The target is aminoglycoside 6'-N-acetyltransferase I from Alkalibacterium.

Target sequence: MKQIFVDVFSAEPWNDKWVDDAQVDSYLKDLTDYGNTLSFVLVDESDAVIGGALGYVTNWWEGREYYIKEFFVKESEQKQGLGSFFMKELSVHLKTLEIDYITLVTDYSVPAFSFYKKNGFKESTETAFMVRRIPD

Starting minibinder sequence: MKLEVLQNIIDIRVGKDGEAELLARVRDDDGNERLARARILRAEGDYIYLAIEDDGEVYEAPLRLN

Here is the predicted structure of the unmutated complex.
């Protein structure tokens, strides 16, 4: 999982610059080992990792939601419909768990935006993602 | 000999024919970690319940989401 995650997000358009292996391990541990995390790892017949969905289940007042923090598919598999297949599989399993909503944040200018729109996501018009850097 | 579910991670194995099967990450009594065939059964409260297959027997195992 880690190597595929790094490979996808270190390339264009993301160009993530992880400091070292320990930093990546810490991030992935934050998303998989604690609290209300729930992750799905896509593997081939040889159990080699070819994608992942790392997220959180929350019990919001309107219902149970799954927030996708990271969603990725191995670069060699991205053009074969594997991402849409994976999203469909996720939706089936989340529905069995009575999770009615999948939410995420993505950039307008990256290919993932079109991918999510094609897979049934609708852009929110009522909410904003807000960021504040805490001063030194 | 119940298997312990280790993490809130479920593997989806994709076969050649596009069929998918679910696997849970487990530890056996000897401390060996491996994958076990699983099914997602339901959510109840802070838990989801998996059916875990071990040596032809099927057990329900809780996985806490809190």
């Amino acid at each position: 999982m880690k190597q595929i995650f790094v490979d996808v997000f270190s390339a264009e358009p993301w160009n993530d610059k992880w400091v070292d292996d320990a930093q990546v391990d810490s991030y992935l541990k934050d998303l998989t080992d604690y609290g209300n995390t729930l992750s799905f790892v896509l593997v081939d017949e040889s159990d080699a990792v070819i994608g992942g969905a790392l997220g959180y289940v929350t019990n919001w007042w309107e219902g149970r939601e799954y927030y996708i923090k990271e969603f990725f598919v191995k670069e060699s598999e991205q053009k074969q419909g594997l991402g849409s297949f994976f999203m469909k599989e996720l939706s089936v399993h989340l529905k069995t768990l009575e999770i009615d909503y999948i939410t995420l944040v993505t950039d307008y200018s990256v290919p993932a935006f079109s991918f999510y729109k094609k897979n049934g996501f609708k852009e929110s018009t009522e909410t904003a993602f807000m960021v504040r850097r805490i001063p030194d | 000999m119940k298997l312990e579910v280790l993490q809130n991670i479920i593997d989806i194995r994709v076969g050649k024919d596009g069929e998918a099967e679910l696997l849970a990450r487990v530890r056996d009594d000897d401390g060996n970690e491996r994958l076990a065939r699983a099914r997602i059964l339901r959510a109840e409260g802070d838990y989801i319940y998996l059916a875990i297959e071990d040596d032809g027997e099927v057990y329900e195992a809780p996985l806490r989401l809190n």

All structures and binding outcomes here are computed, and none comes from measurement.

## Variant 1: Ala43

The edit is alanine 43 to methionine, in the binder's third strand, where the alanine rests against the target's Leu97. Predicted affinity is about level, and the starting design remains the incumbent.

Met43 keeps Leu97 and reaches the target's Arg64. Elsewhere, binder Ala20 meets target Glu89, binder Ile48 meets target Leu38, and binder Leu65 forms a backbone hydrogen bond with target Asn36. The added contacts bring no evident benefit.

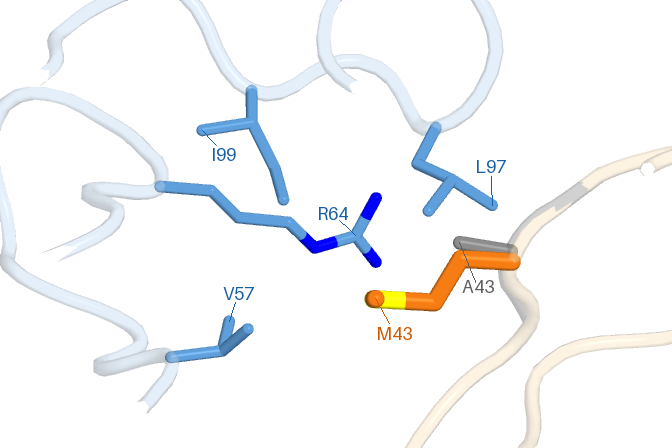
Alanine 43 to methionine, with the old side chain in gray, the new one in orange, and target Val57, Arg64, Leu97 and Ile99 in blue. Dashes in these pictures mark polar contacts in a single prediction; the text goes by what most predictions agree on, which may be fewer bonds.

## Variant 2: Gly15

Binder glycine 15, in the first strand, only grazes the target's Glu45. The edit is glycine 15 to lysine, and the calculation disfavors it.

Lys15 lies against Glu45 without forming a salt bridge, while binder Ala20 and Ile40 pick up target Glu89 and Thr96, respectively. These contacts do not explain the loss. Glycine stays.

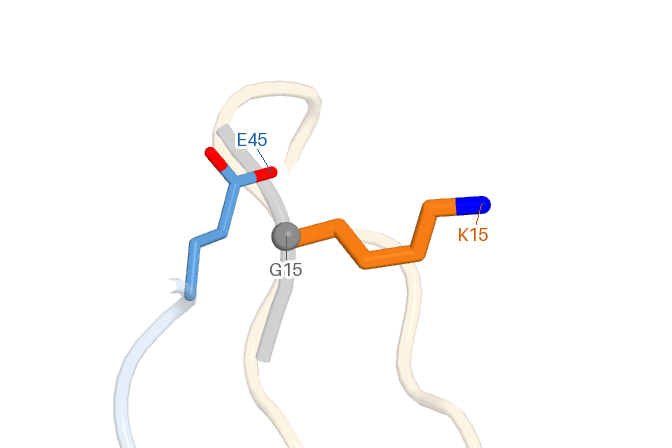
Glycine 15 to lysine, beside target Glu45.

## Variant 3: Lys16

The edit is lysine 16 to arginine. This binder loop residue leans on the target's Glu45 and hydrogen-bonds to it through the backbone. Predicted affinity hardly moves, so the incumbent stands.

Arg16 still leans on Glu45 but loses the hydrogen bond. Both side chains are long and positively charged, which may make them near equivalents here.

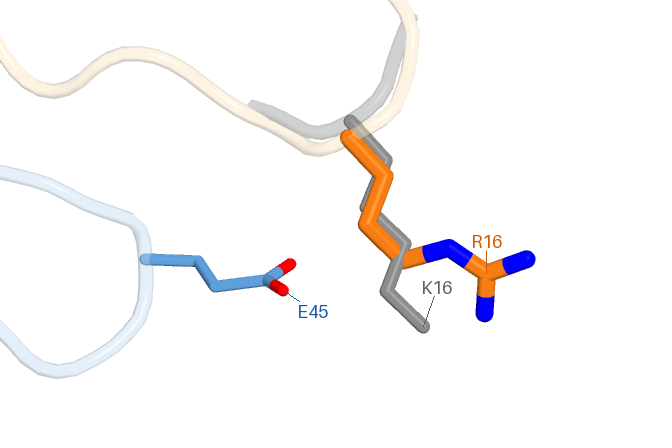
Lysine 16 to arginine, beside target Glu45.

## Variant 4: Asp11

Aspartate 11, in the binder's first strand, makes marginal contact with target Val41 and Val43. Changing aspartate 11 to alanine leaves the calculation indifferent, and the edit is dropped.

Ala11 just brushes Val41. Binder Ile9 trades target Ser39 for Phe5, and binder Leu65 gains a backbone hydrogen bond with target Asn36. The aspartate appears dispensable, but removing its charge is not enough to help.

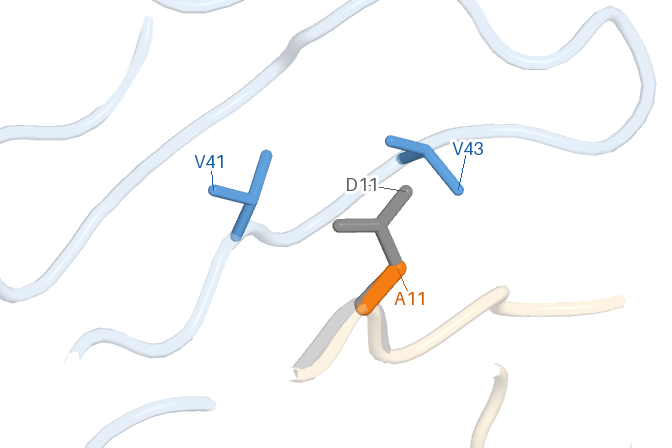
Aspartate 11 to alanine, near target Val41 and Val43.

## Variant 5: Asp11

The edit is aspartate 11 to tyrosine, at the same binder position on the fringe of target Val41 and Val43. Predicted affinity rises, and this variant becomes the incumbent.

Tyr11 settles against Val41, although binder Ile9 loses touch with target Thr32. An aromatic ring can cover a nonpolar valine as neither aspartate nor alanine can, and it also suits a strand backbone. Since alanine made no difference, the gain probably comes from what the ring adds.

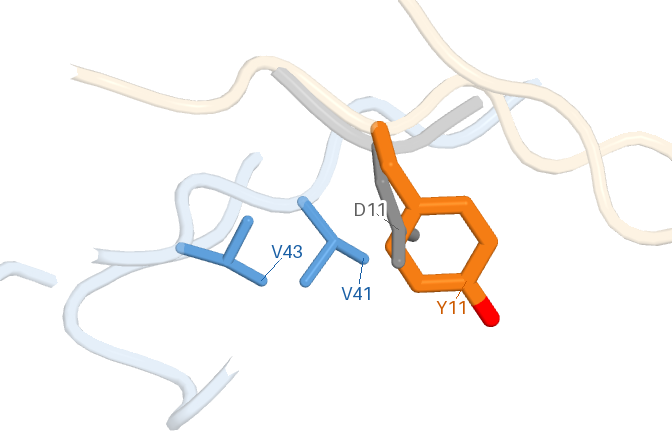
Aspartate 11 to tyrosine, near target Val41 and Val43.

## Variant 6: Ala43

With Tyr11 in place, the edit is again alanine 43 to methionine, replacing the binder's small contact with target Leu97. The calculation has no real preference, and alanine is retained.

Met43 spans target Val57, Arg64 and Leu97. Binder Asn8 gains a hydrogen bond to target Thr37 and loses one to the Gly35 backbone, while binder Ile10 and Ala20 gain target Leu38 and Glu89. Binder Ile12 leaves target Phe40, and the Gly45 backbone gives up its hydrogen bond to target Arg64. Gains and losses may roughly cancel.

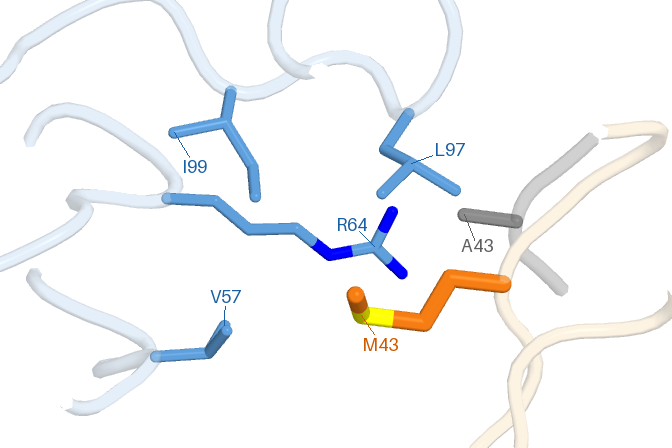
Alanine 43 to methionine, among target Val57, Arg64, Leu97 and Ile99.

## Variant 7: Leu65

The edit is leucine 65 to methionine, in the binder's terminal loop, where the leucine sits against target Val57. Predicted affinity falls, and the incumbent is kept.

Met65 has no lasting contact with the target. Both residues are hydrophobic, so shape is the likely difference: branched leucine seems to hold against the valine better than a flexible, unbranched chain.

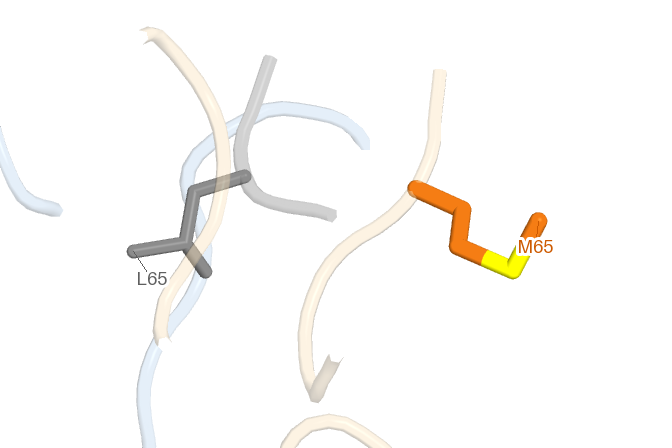
Leucine 65 to methionine, with the old binder laid onto the new pose and no target residue close enough to draw.

## Variant 8: Leu41

Leucine 41, in the binder's third strand, has only glancing contact with target Thr96. The edit, leucine 41 to tyrosine, is strongly disfavored by the calculation and is discarded.

Tyr41 finds no stable partner on the target, and binder Leu65 comes away from target Val57. The ring may disturb the binder's own packing or its seating on the target, though the contacts say little about why the loss is so large.

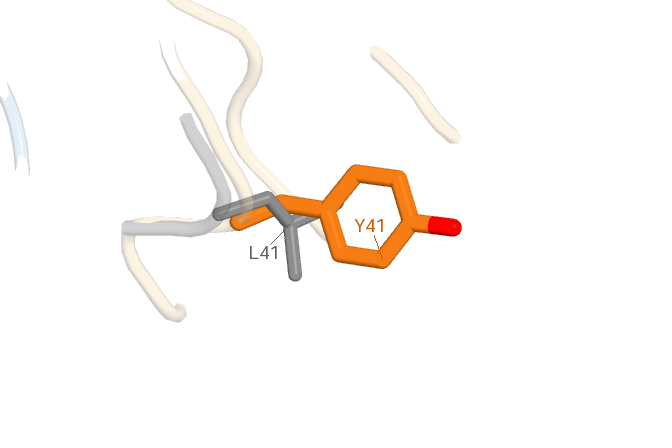
Leucine 41 to tyrosine, with no target residue close enough to draw.

## Variant 9: Leu35

The edit is leucine 35 to valine, also in the binder's third strand, where the leucine skims target Asp47. The calculation favors it, and the new incumbent carries both Tyr11 and Val35.

Val35 makes no persistent target contact, so new packing across the interface does not account for the gain. Valine's preference for strands may steady the binder's sheet, or the shorter side chain may withdraw nonpolar bulk from a charged neighbor.

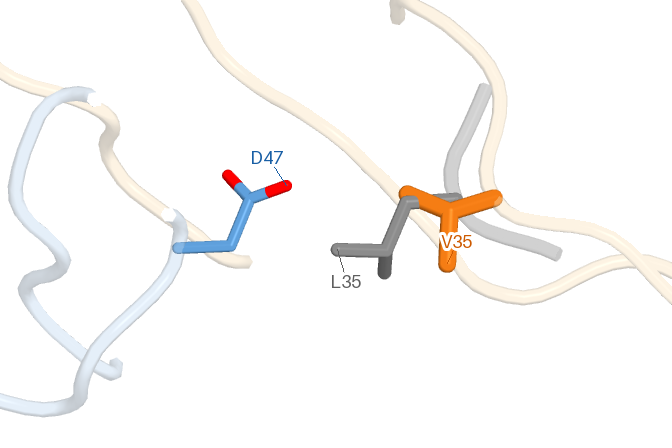
Leucine 35 to valine, near target Asp47.

## Variant 10: Gly15

Glycine 15 to lysine is now tested on the Tyr11 and Val35 background, where the binder's glycine is still at the edge of target Glu45. Predicted affinity is essentially unchanged, and the edit is not kept.

Lys15 again lies along Glu45 with no salt bridge. The earlier penalty does not recur, but in neither background does placing an opposite charge beside this glutamate help.

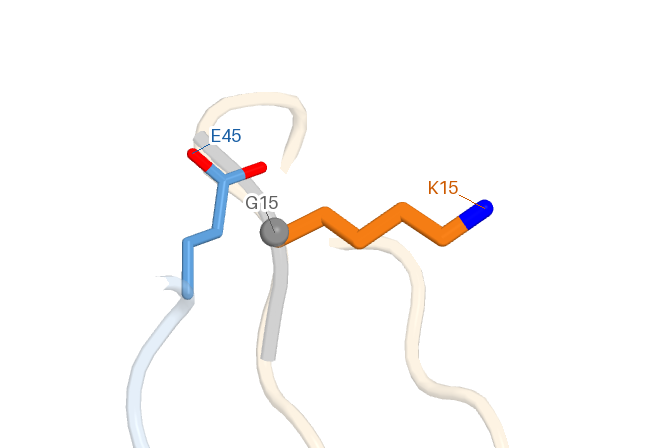
Glycine 15 to lysine, next to target Glu45.

## Variant 11: Ala43

The edit is alanine 43 to methionine on this same background, with the binder's alanine still touching target Leu97. The computed result is a tie, so the incumbent holds.

Met43 contacts target Arg64 and Leu97, with no changes elsewhere. Methionine is neutral in every background tried, suggesting that there is room here but little to earn by filling it this way.

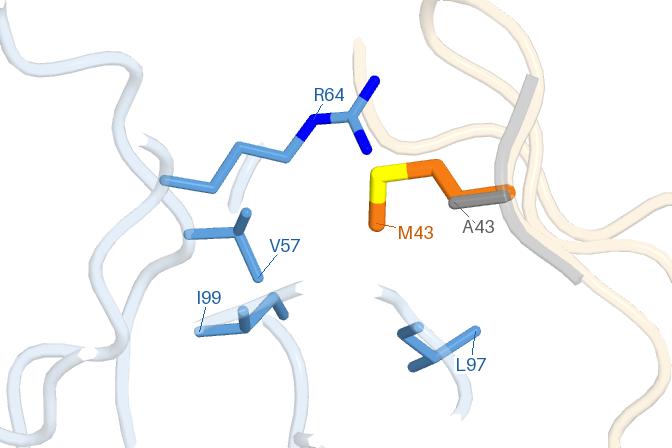
Alanine 43 to methionine, shown with target Val57, Arg64, Leu97 and Ile99.

## Variant 12: Ile40

Isoleucine 40, in the binder's third strand, nestles against His93 and Leu97 on a target helix. With the edit isoleucine 40 to tyrosine, predicted affinity falls sharply, and isoleucine stays.

Tyr40 keeps both partners and adds target Thr96, and binder Asn8 comes to rest on target Thr37. Binder Ile12, however, loses target Phe86 and meets His93. The ring is probably too bulky for this site, shifting the first strand's hydrophobic packing even as its own contacts grow.

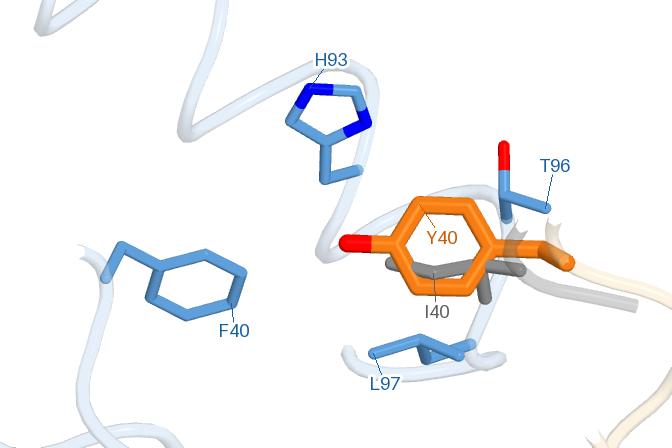
Isoleucine 40 to tyrosine, among target Phe40, His93, Thr96 and Leu97.

## Variant 13: Val58

The edit is valine 58 to isoleucine, at a position in the binder's fifth strand with no regular target contact. The calculation is neutral, and the incumbent is unchanged.

Ile58 also stays clear of the target. Exchanging similar branched, strand-friendly residues away from the interface would be expected to matter little.

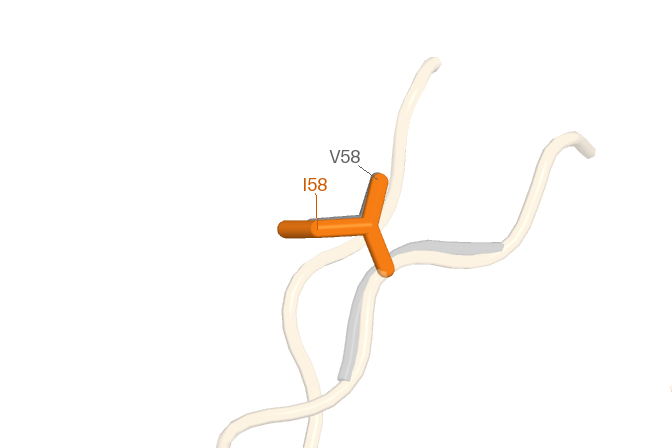
Valine 58 to isoleucine, with no target residue near enough to appear.

## Variant 14: Asp46

Aspartate 46, in a binder loop, makes faint contact with target Arg64. The edit is aspartate 46 to asparagine. Predicted affinity stays about where it was, and aspartate is retained.

Asn46 is just as marginal a neighbor of Arg64. The edit removes the charge while preserving size, so attraction between aspartate and arginine probably contributes little here.

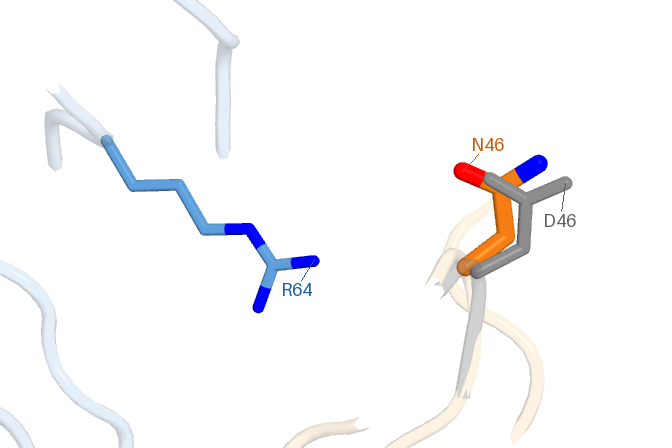
Aspartate 46 to asparagine, near target Arg64.

## Variant 15: Asn66

The edit is asparagine 66 to glutamine, at the binder's C-terminus, whose backbone hydrogen-bonds to that of target Gly35. The calculation neither favors nor disfavors it, and it is set aside.

Gln66 makes the same bond. Because the contact runs through the main chain, a slightly longer amide side chain presumably has little bearing on it.

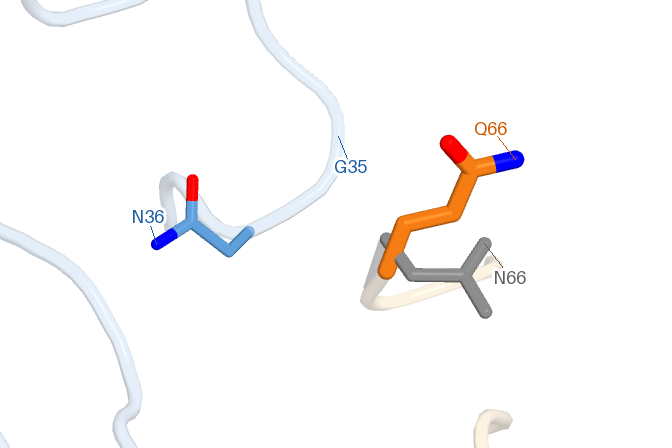
Asparagine 66 to glutamine, beside target Gly35 and Asn36.

## Variant 16: Leu22

Leucine 22, in the binder's second strand, lies against target His93. The edit is leucine 22 to asparagine. Predicted affinity falls, and leucine is kept.

Asn22 replaces the packing with a hydrogen bond to His93. That bond must compete with water, and it likely fails to repay the lost nonpolar cover over the histidine ring.

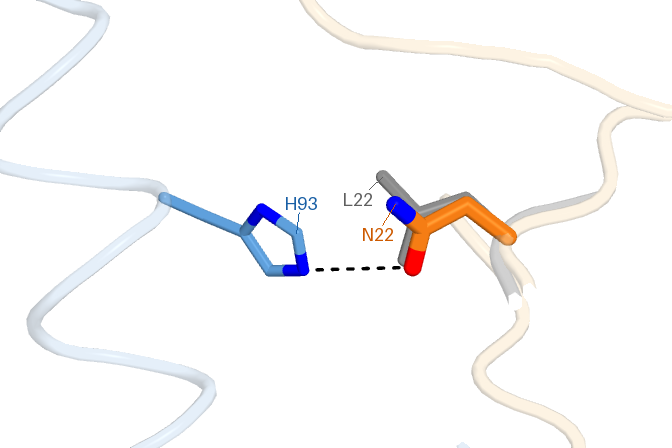
Leucine 22 to asparagine, beside target His93.

## The final design

The best design is variant 9, which carries aspartate 11 to tyrosine and leucine 35 to valine. It is strongly favored over the start by the calculation, and its interface is predicted with confidence.

Final sequence: MKLEVLQNIIYIRVGKDGEAELLARVRDDDGNERVARARILRAEGDYIYLAIEDDGEVYEAPLRLN

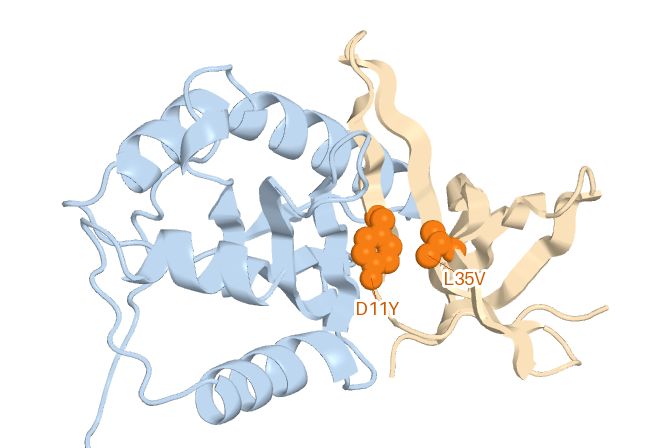
The whole final complex, with the target in pale blue, the binder in pale orange and the side chains that differ from the start as orange spheres.

## What the target wants

The predictions favor a binder that pairs with the target's strand from Ser39 to Val43, through the backbones of binder Asn8, Ile10, Ile12 and Val14. Hydrophobic side chains accompany this pairing: binder Ile9 and Tyr11 cover target Val41, Ile10 and Ile12 cover Phe40, and Ile12 and Val14 reach Leu42 and the helical Phe86 and Phe85. Binder Arg13 adds a salt bridge to target Asp47. Of these positions only 11 was varied, and there tyrosine is preferred to aspartate or alanine.

Around target His93 and Leu97, the modelled interface uses aliphatic side chains: binder Leu22, Ile40, Ala43 and Ile48, with alanine sufficient at 43. The calculation also prefers binder Leu65 against target Val57, and valine over leucine at binder position 35, just off the interface.

The predictions argue against tyrosine at binder positions 40 and 41, asparagine at 22 and methionine at 65. The edits tried near target Glu45, Arg64 and Gly35 bring no predicted gain, so well-fitted nonpolar packing looks more promising than extra reach or changes of charge at the rim.